# Reading a minibinder interface on a response regulator

Let's begin with an arginine. It stands on a helix of our target, a bacterial response regulator receiver protein, and our 85-residue starting binder meets it with two acidic side chains and, curiously, an arginine of its own.

Here is the target: MTKKLHEPLLVVEDSNEDFRMLQRLMRLMSVQNPIHRCTNGDEVLEFLYQQGSDAHSKGENLPNSKVALRPSVILLDLNLPGIDGRDILDRLKQDKSFKEIPIVVFTTSSNPKDIELCYQKGANGYLVKPMDAQELKKTIQAFVDYWLDANMPPVLD

And here is the starting binder: SLMRPLYPALGMTDEEAAAEKARIAAEHGVSPEDEDIEVRAAYLERLSERAKALAERGELSEEAKKVVEFVLTMLAEDLEIPPLN

In silico complex, binder last:
Amino acid sequence: MTKKLHEPLLVVEDSNEDFRMLQRLMRLMSVQNPIHRCTNGDEVLEFLYQQGSDAHSKGENLPNSKVALRPSVILLDLNLPGIDGRDILDRLKQDKSFKEIPIVVFTTSSNPKDIELCYQKGANGYLVKPMDAQELKKTIQAFVDYWLDANMPPVLD
Amino acid sequence: SLMRPLYPALGMTDEEAAAEKARIAAEHGVSPEDEDIEVRAAYLERLSERAKALAERGELSEEAKKVVEFVLTMLAEDLEIPPLN
């Protein structure tokens, strides 16, 4: 028996409008991956660390016994309330448990300093949200085609 | 957020935009966090009316017109897809 499983896409996005736009486009593109949304840095950390913590909270020392709903890729907006998205990126790429998860920045900033800093912190991609409907669809399609369909995520089970 | 350039283009702050959403939600007896379809439609209408008024007064630059058109179209598309499936 072989069932193809799609690991979650983690979307870090506080704008309901932007998130609904993303959901709509991905639905039209027949994306099969579950989409998990976080709206701030605390939720990201809780989601990722809680997966590991749940295994330990059983009182058993079962490393990796929880098959984490580990995202195959994180789509990260930099402009979030509270903790800066760049700090989230840095935190995750410094963590041996999470540094191998691809993180693709998806943000309105085309500032070269933001781009340079994100790549220096280990971003695996940087996509600027275009203010044009056709370019927006092309950008999302490119993300889906590579990161969700073509890319083989790290195997860490 | 794709919404962020809209508010300066319309001469609004983020705080003013949030307050308008909250007022409309209260008129409909719901919370702004409910993402109620009728509240979102009413908000889109209010933003469209504001854009029209600015355009009639010549206070909408060509760059602002492009931003307003894109964002309002995006919001309108969001409202049209779920009910018509």

That arginine is the target's R20. Around it lie the target's polar S15, N16, E17, D18 and R24, along with a greasier patch formed by M21, M131, A133 and L136.

All structures and binding effects here are computed rather than measured, so they may be mistaken. Each mutant is built on the best binder so far, the current lead, and compared with it.

## 1. M3→L

The M3→L mutant is predicted to associate less readily than the current lead. Leucine, in the binder's first helix, rests against the target's E17 just as methionine did. Elsewhere, though, binder S1 loses its hydrogen bond to target S15, and binder R40 stops packing against target R20. Perhaps the branched side chain shifts its neighbours. We keep methionine.

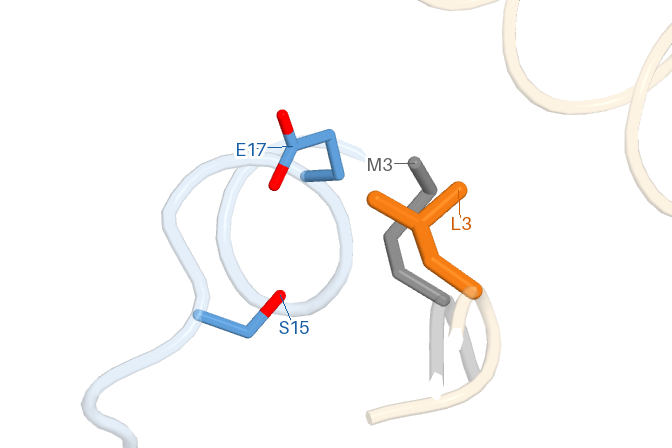
M3→L beside target S15 and E17, with the old side chain gray, the new one orange and target residues blue. Each close-up shows one of several predicted models, with close polar atoms joined by dashes; the text follows the consensus of the predictions, so the two can differ.

## 2. E35→Q + R40→Y

The predicted effect of E35→Q + R40→Y is severely detrimental, and no reliable complex emerges. In the lead, the binder's loop residue E35 hydrogen-bonds to target N16 and forms a salt bridge with target R20, while R40, in the third helix, lies against that same arginine. Both charges go at once, so we cannot divide the blame.

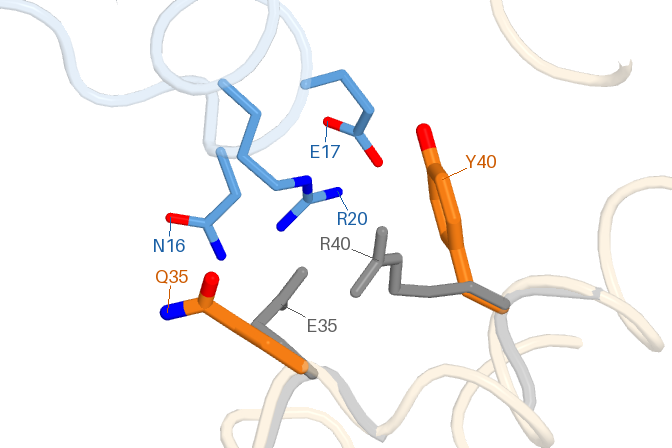
E35→Q + R40→Y overlaid on the earlier pose, near target N16, E17 and R20.

## 3. D78→E

Modelling D78→E suggests poorer binding. Here in the binder's fourth helix, either acid packs against target R20 and forms a salt bridge with it. Binder E77 even gains a backbone hydrogen bond with target R24. The contacts don't explain the decline, though the longer side chain may fit less comfortably.

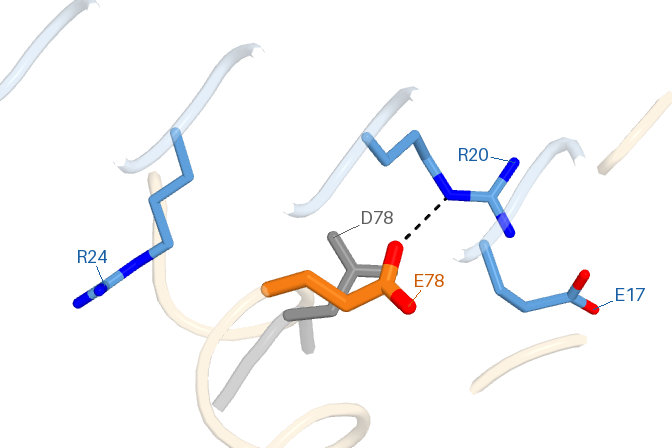
D78→E among target E17, R20 and R24.

## 4. M3→V + V71→I

Against the current lead, M3→V + V71→I is predicted to be worse. Valine keeps methionine's contact with target E17. In the fourth helix, isoleucine packs against target M131, which V71 only grazed. That extra hydrophobic contact looks attractive, but the pair loses ground for no visible reason.

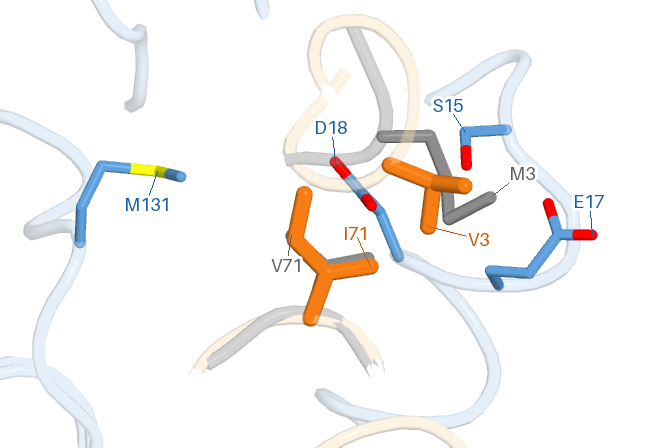
M3→V + V71→I with target S15, E17, D18 and M131.

## 5. K21→Y + E35→R

We expect K21→Y + E35→R to associate far less readily, and its placement on the target is uncertain. The lead has salt bridges from K21, in its second helix, to target E17, and from E35 to target R20. Tyrosine cannot make the first, and arginine would bring positive charge toward R20. Either could hurt.

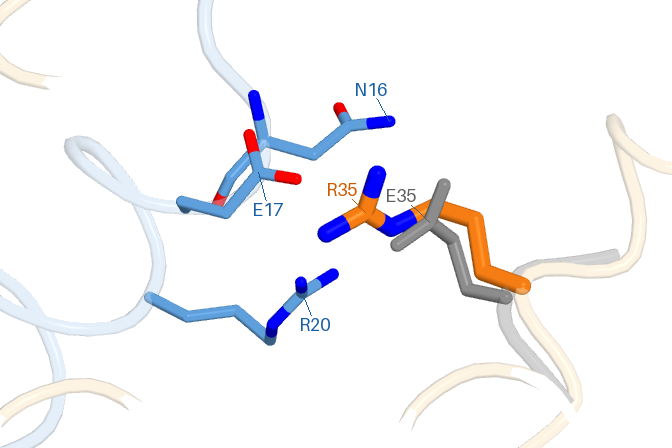
E35→R overlaid on the earlier pose, near target N16, E17 and R20.

## 6. E77→L

E77→L has a strongly unfavorable predicted effect. The glutamate, in the binder's fourth helix, forms a salt bridge with target R24, whereas leucine hardly reaches that residue. Binder M74 picks up contact with target A133, but this apparently cannot replace the charge pair.

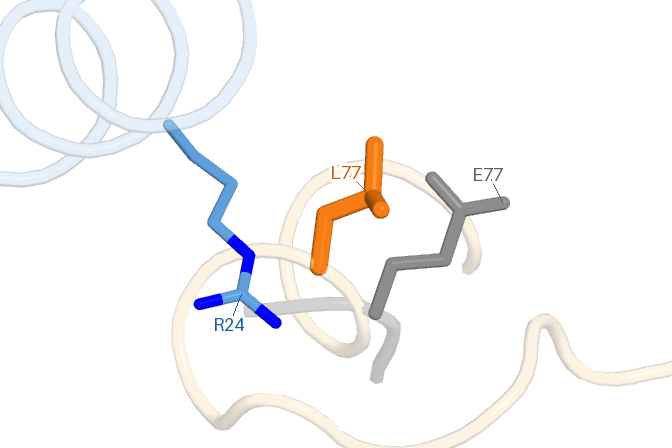
E77→L next to target R24.

## 7. S1→G + E77→P

The calculation for S1→G + E77→P points to much poorer binding, with no dependable pose. Glycine lacks the hydroxyl of the binder's first residue, a serine that hydrogen-bonds to target S15 and D18. Proline removes the acid facing target R24 and may also kink the helix. We cannot separate these effects.

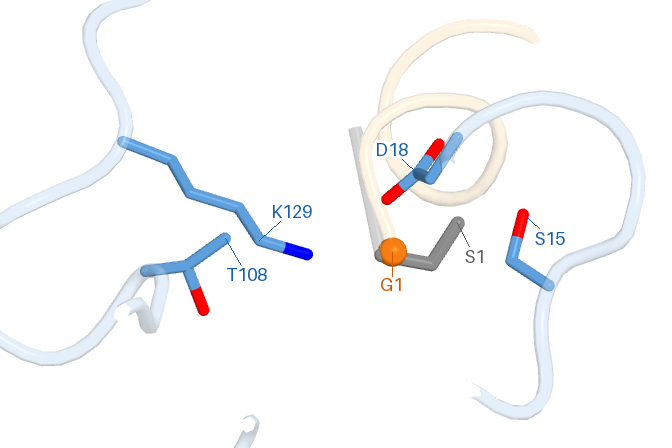
S1→G with target S15, D18, T108 and K129.

## 8. F70→R

Compared with the current lead, F70→R comes out far worse in the prediction. From the fourth helix, the phenylalanine spreads across target M131, D132, A133 and L136. With arginine, the binder finds no convincing position. This largely nonpolar patch probably suits an aromatic ring much better than a charge, even with an aspartate nearby.

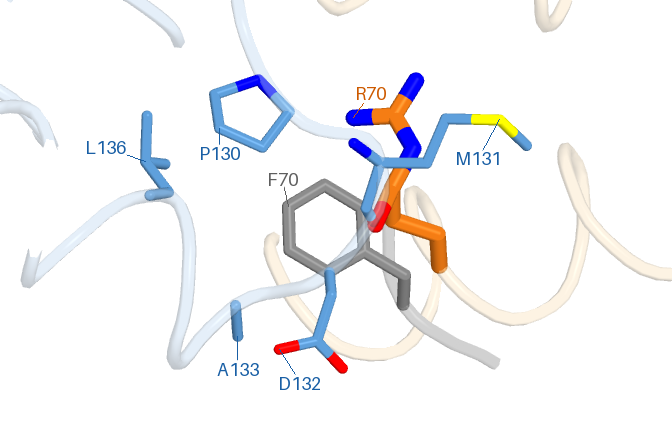
F70→R at target P130, M131, D132, A133 and L136.

## 9. E62→P + A64→S

The E62→P + A64→S mutant is predicted to associate more readily than the current lead. Neither position makes steady contact with the target, before or after, so the contacts offer no explanation. Both lie near the start of the fourth helix, where proline is often comfortable, and the benefit might come through the binder's own shape. We carry both forward in the new lead.

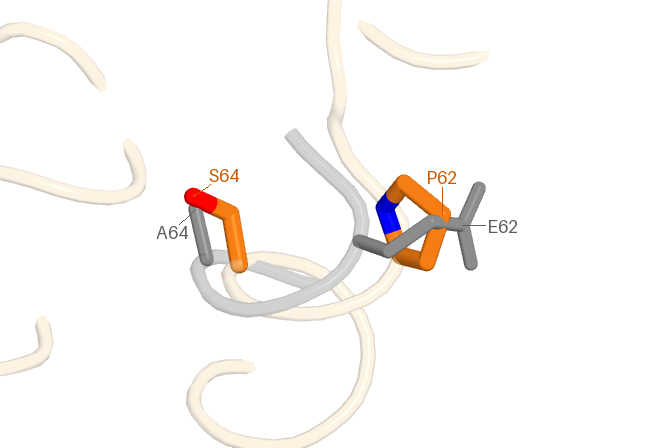
E62→P + A64→S, with no target residue close enough to draw.

## 10. R40→Y

The computed effect of R40→Y is very damaging, and the model cannot settle on a complex. You might expect relief from removing a positive charge beside target R20. But arginines can stack, and R40 does pack against it, perhaps helped by the surrounding acids. Tyrosine here could be enough to account for mutant 2, without any contribution from E35→Q.

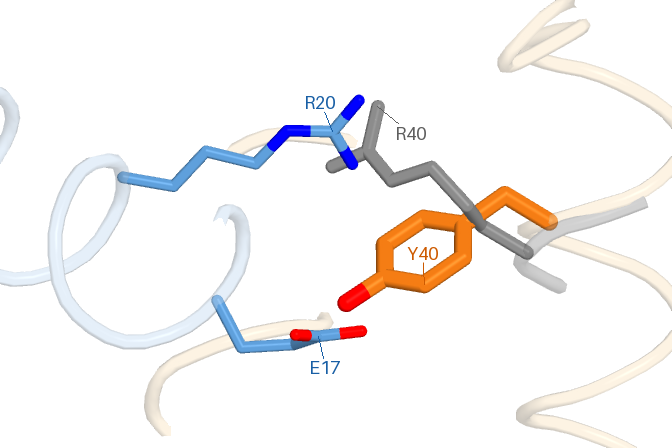
R40→Y near target E17 and R20.

## 11. S1→T + R40→K

Modelling S1→T + R40→K suggests much weaker binding, again without a trustworthy pose. Both mutations look gentle: threonine retains a hydroxyl for target S15 and D18, and lysine retains the charge beside target R20. But threonine adds a branch and lysine lacks arginine's flat tip, so shape may matter at either position.

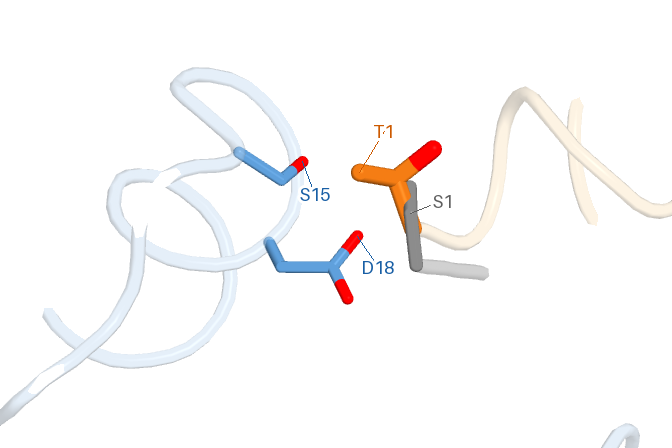
S1→T overlaid on the earlier pose, beside target S15 and D18.

## 12. E35→L

Set against the current lead, E35→L is predicted to be far worse. Leucine still touches target N16, but the hydrogen bond to it and the salt bridge with target R20 both vanish. Since this mutation stands alone, we can infer that the loop needs glutamate's polar end as well as its bulk.

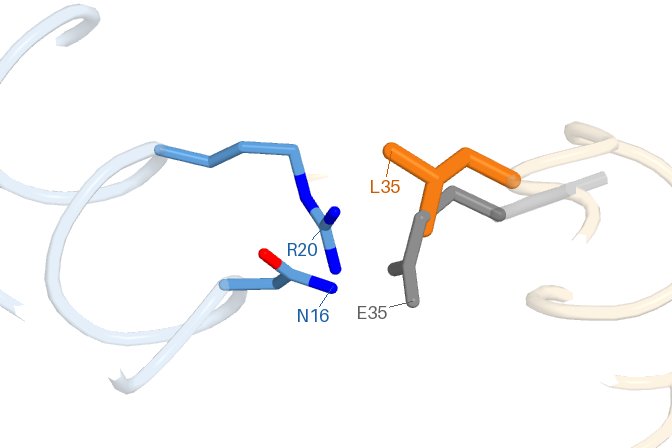
E35→L beside target N16 and R20.

## 13. D78→N

We expect the D78→N mutant to associate more readily than the current lead. In this lead, D78 packs against target R20, and its salt bridge now goes to target R24. Asparagine keeps the packing, extends it to target M21, and hydrogen-bonds to target E17 and R24 and to the backbone of E17 and M21. Meanwhile, binder R40 takes over from binder K21 in pairing with target E17, although binder E35 now sits near that like charge.

Why might this help? An amide can donate hydrogen bonds as well as accept them, which neither aspartate nor glutamate normally can. N78 joins the lead.

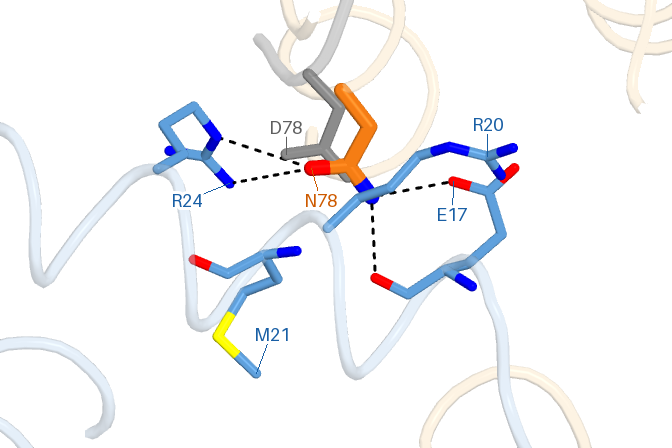
D78→N among target E17, R20, M21 and R24.

## 14. M3→I + R40→S

The predicted effect of M3→I + R40→S is sharply negative, leaving no credible docked structure. In the lead, M3 rests on target E17, while R40 both pairs with E17 and packs against target R20. Serine is too short and uncharged for those roles, but isoleucine may contribute too, since leucine at position 3 already carried a cost.

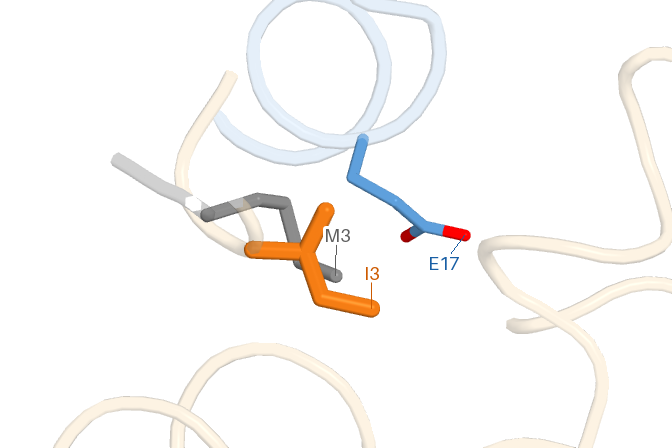
M3→I overlaid on the earlier pose, next to target E17.

## 15. L2→V

The calculation for L2→V indicates poorer binding. In the binder's opening loop, valine keeps leucine's backbone hydrogen bond to target D18 and its packing on target D18 and K129, and adds target M21 and M131. However, target E17 loses its bonds to binder R40 and N78, pairing with binder K21 instead. The smaller residue may reseat the binder at the expense of that network.

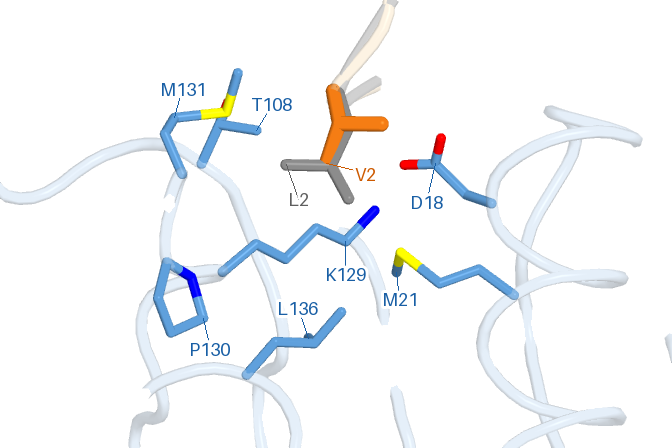
L2→V with target D18, M21, K129 and M131.

## 16. P8→S

Relative to the current lead, P8→S is predicted to be about equivalent. Neither residue, in the first helix, holds steady contact with the target. Elsewhere, binder V67 gains contact with target M131, binder S1 loses its hydrogen bond to target D18, and target E17 trades binder R40 for K21. These shifts may roughly cancel, and proline stays.

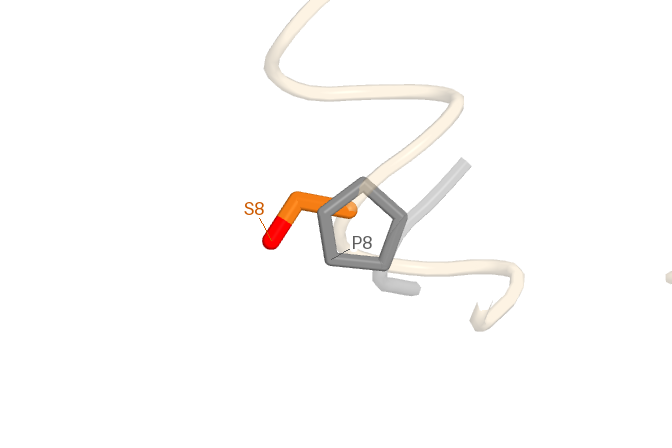
P8→S, with no target residue near enough to show.

## 17. L2→A

The L2→A mutant is predicted to associate far less readily than the current lead. The backbone hydrogen bond to target D18 survives, but the packing on target D18 and K129 disappears. Binder S1 also loses its bonds to target S15 and D18, and binder N78 its bond to target R24. Leucine's bulk seems to anchor this end of the chain, with valine a partial substitute and alanine a poor one.

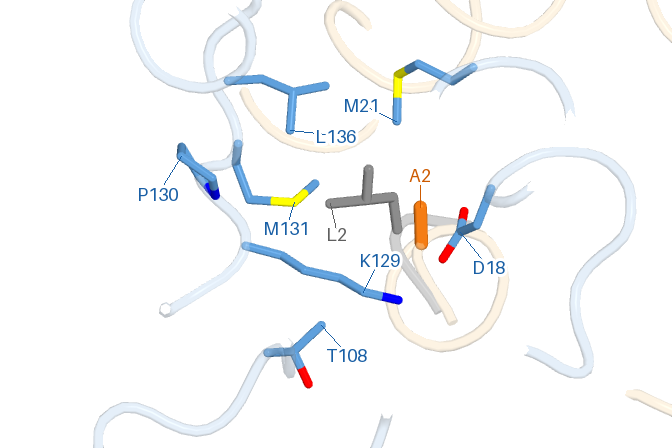
L2→A with target D18, M21, K129 and M131.

## What this target wants

Our best design is mutant 13, carrying E62→P + A64→S + D78→N. It is predicted to bind far better than the starting design, with a confidently modelled interface.

Here is its sequence: SLMRPLYPALGMTDEEAAAEKARIAAEHGVSPEDEDIEVRAAYLERLSERAKALAERGELSPESKKVVEFVLTMLAENLEIPPLN

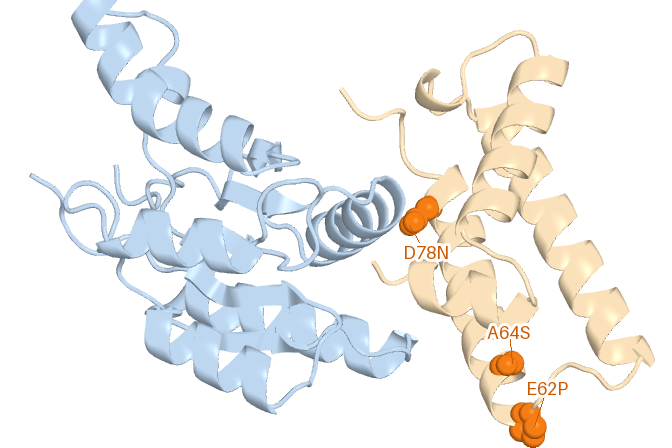
The final complex, with the target pale blue, the binder pale orange and the side chains that differ from the start as orange spheres.

Along the target's charged helix, the predictions favor a binder with glutamate at 35 for target N16 and R20, glutamate at 77 for target R24, and arginine at 40 to lie against target R20 and pair with E17. At binder position 78 they prefer a short, neutral amide to either acid.

On the nonpolar patch around target M131 and L136, they favor phenylalanine at 70 over arginine. Binder P5, M74, L75 and I81 supply further packing, though none is varied here. At the binder's N-terminus, they favor leucine at 2 against target D18 and K129, and methionine at 3 against target E17. Serine at 1 bonds to target S15 and D18, but is never tested alone. Away from the interface, P62 and S64 help as a pair.

The predictions argue against replacing the binder's E35 or E77 with a hydrophobic residue, shrinking its L2, or removing its R40 because the charge looks misplaced. And they give us reason to look at the whole network, since a side chain can gain contacts while the design's predicted binding gets worse.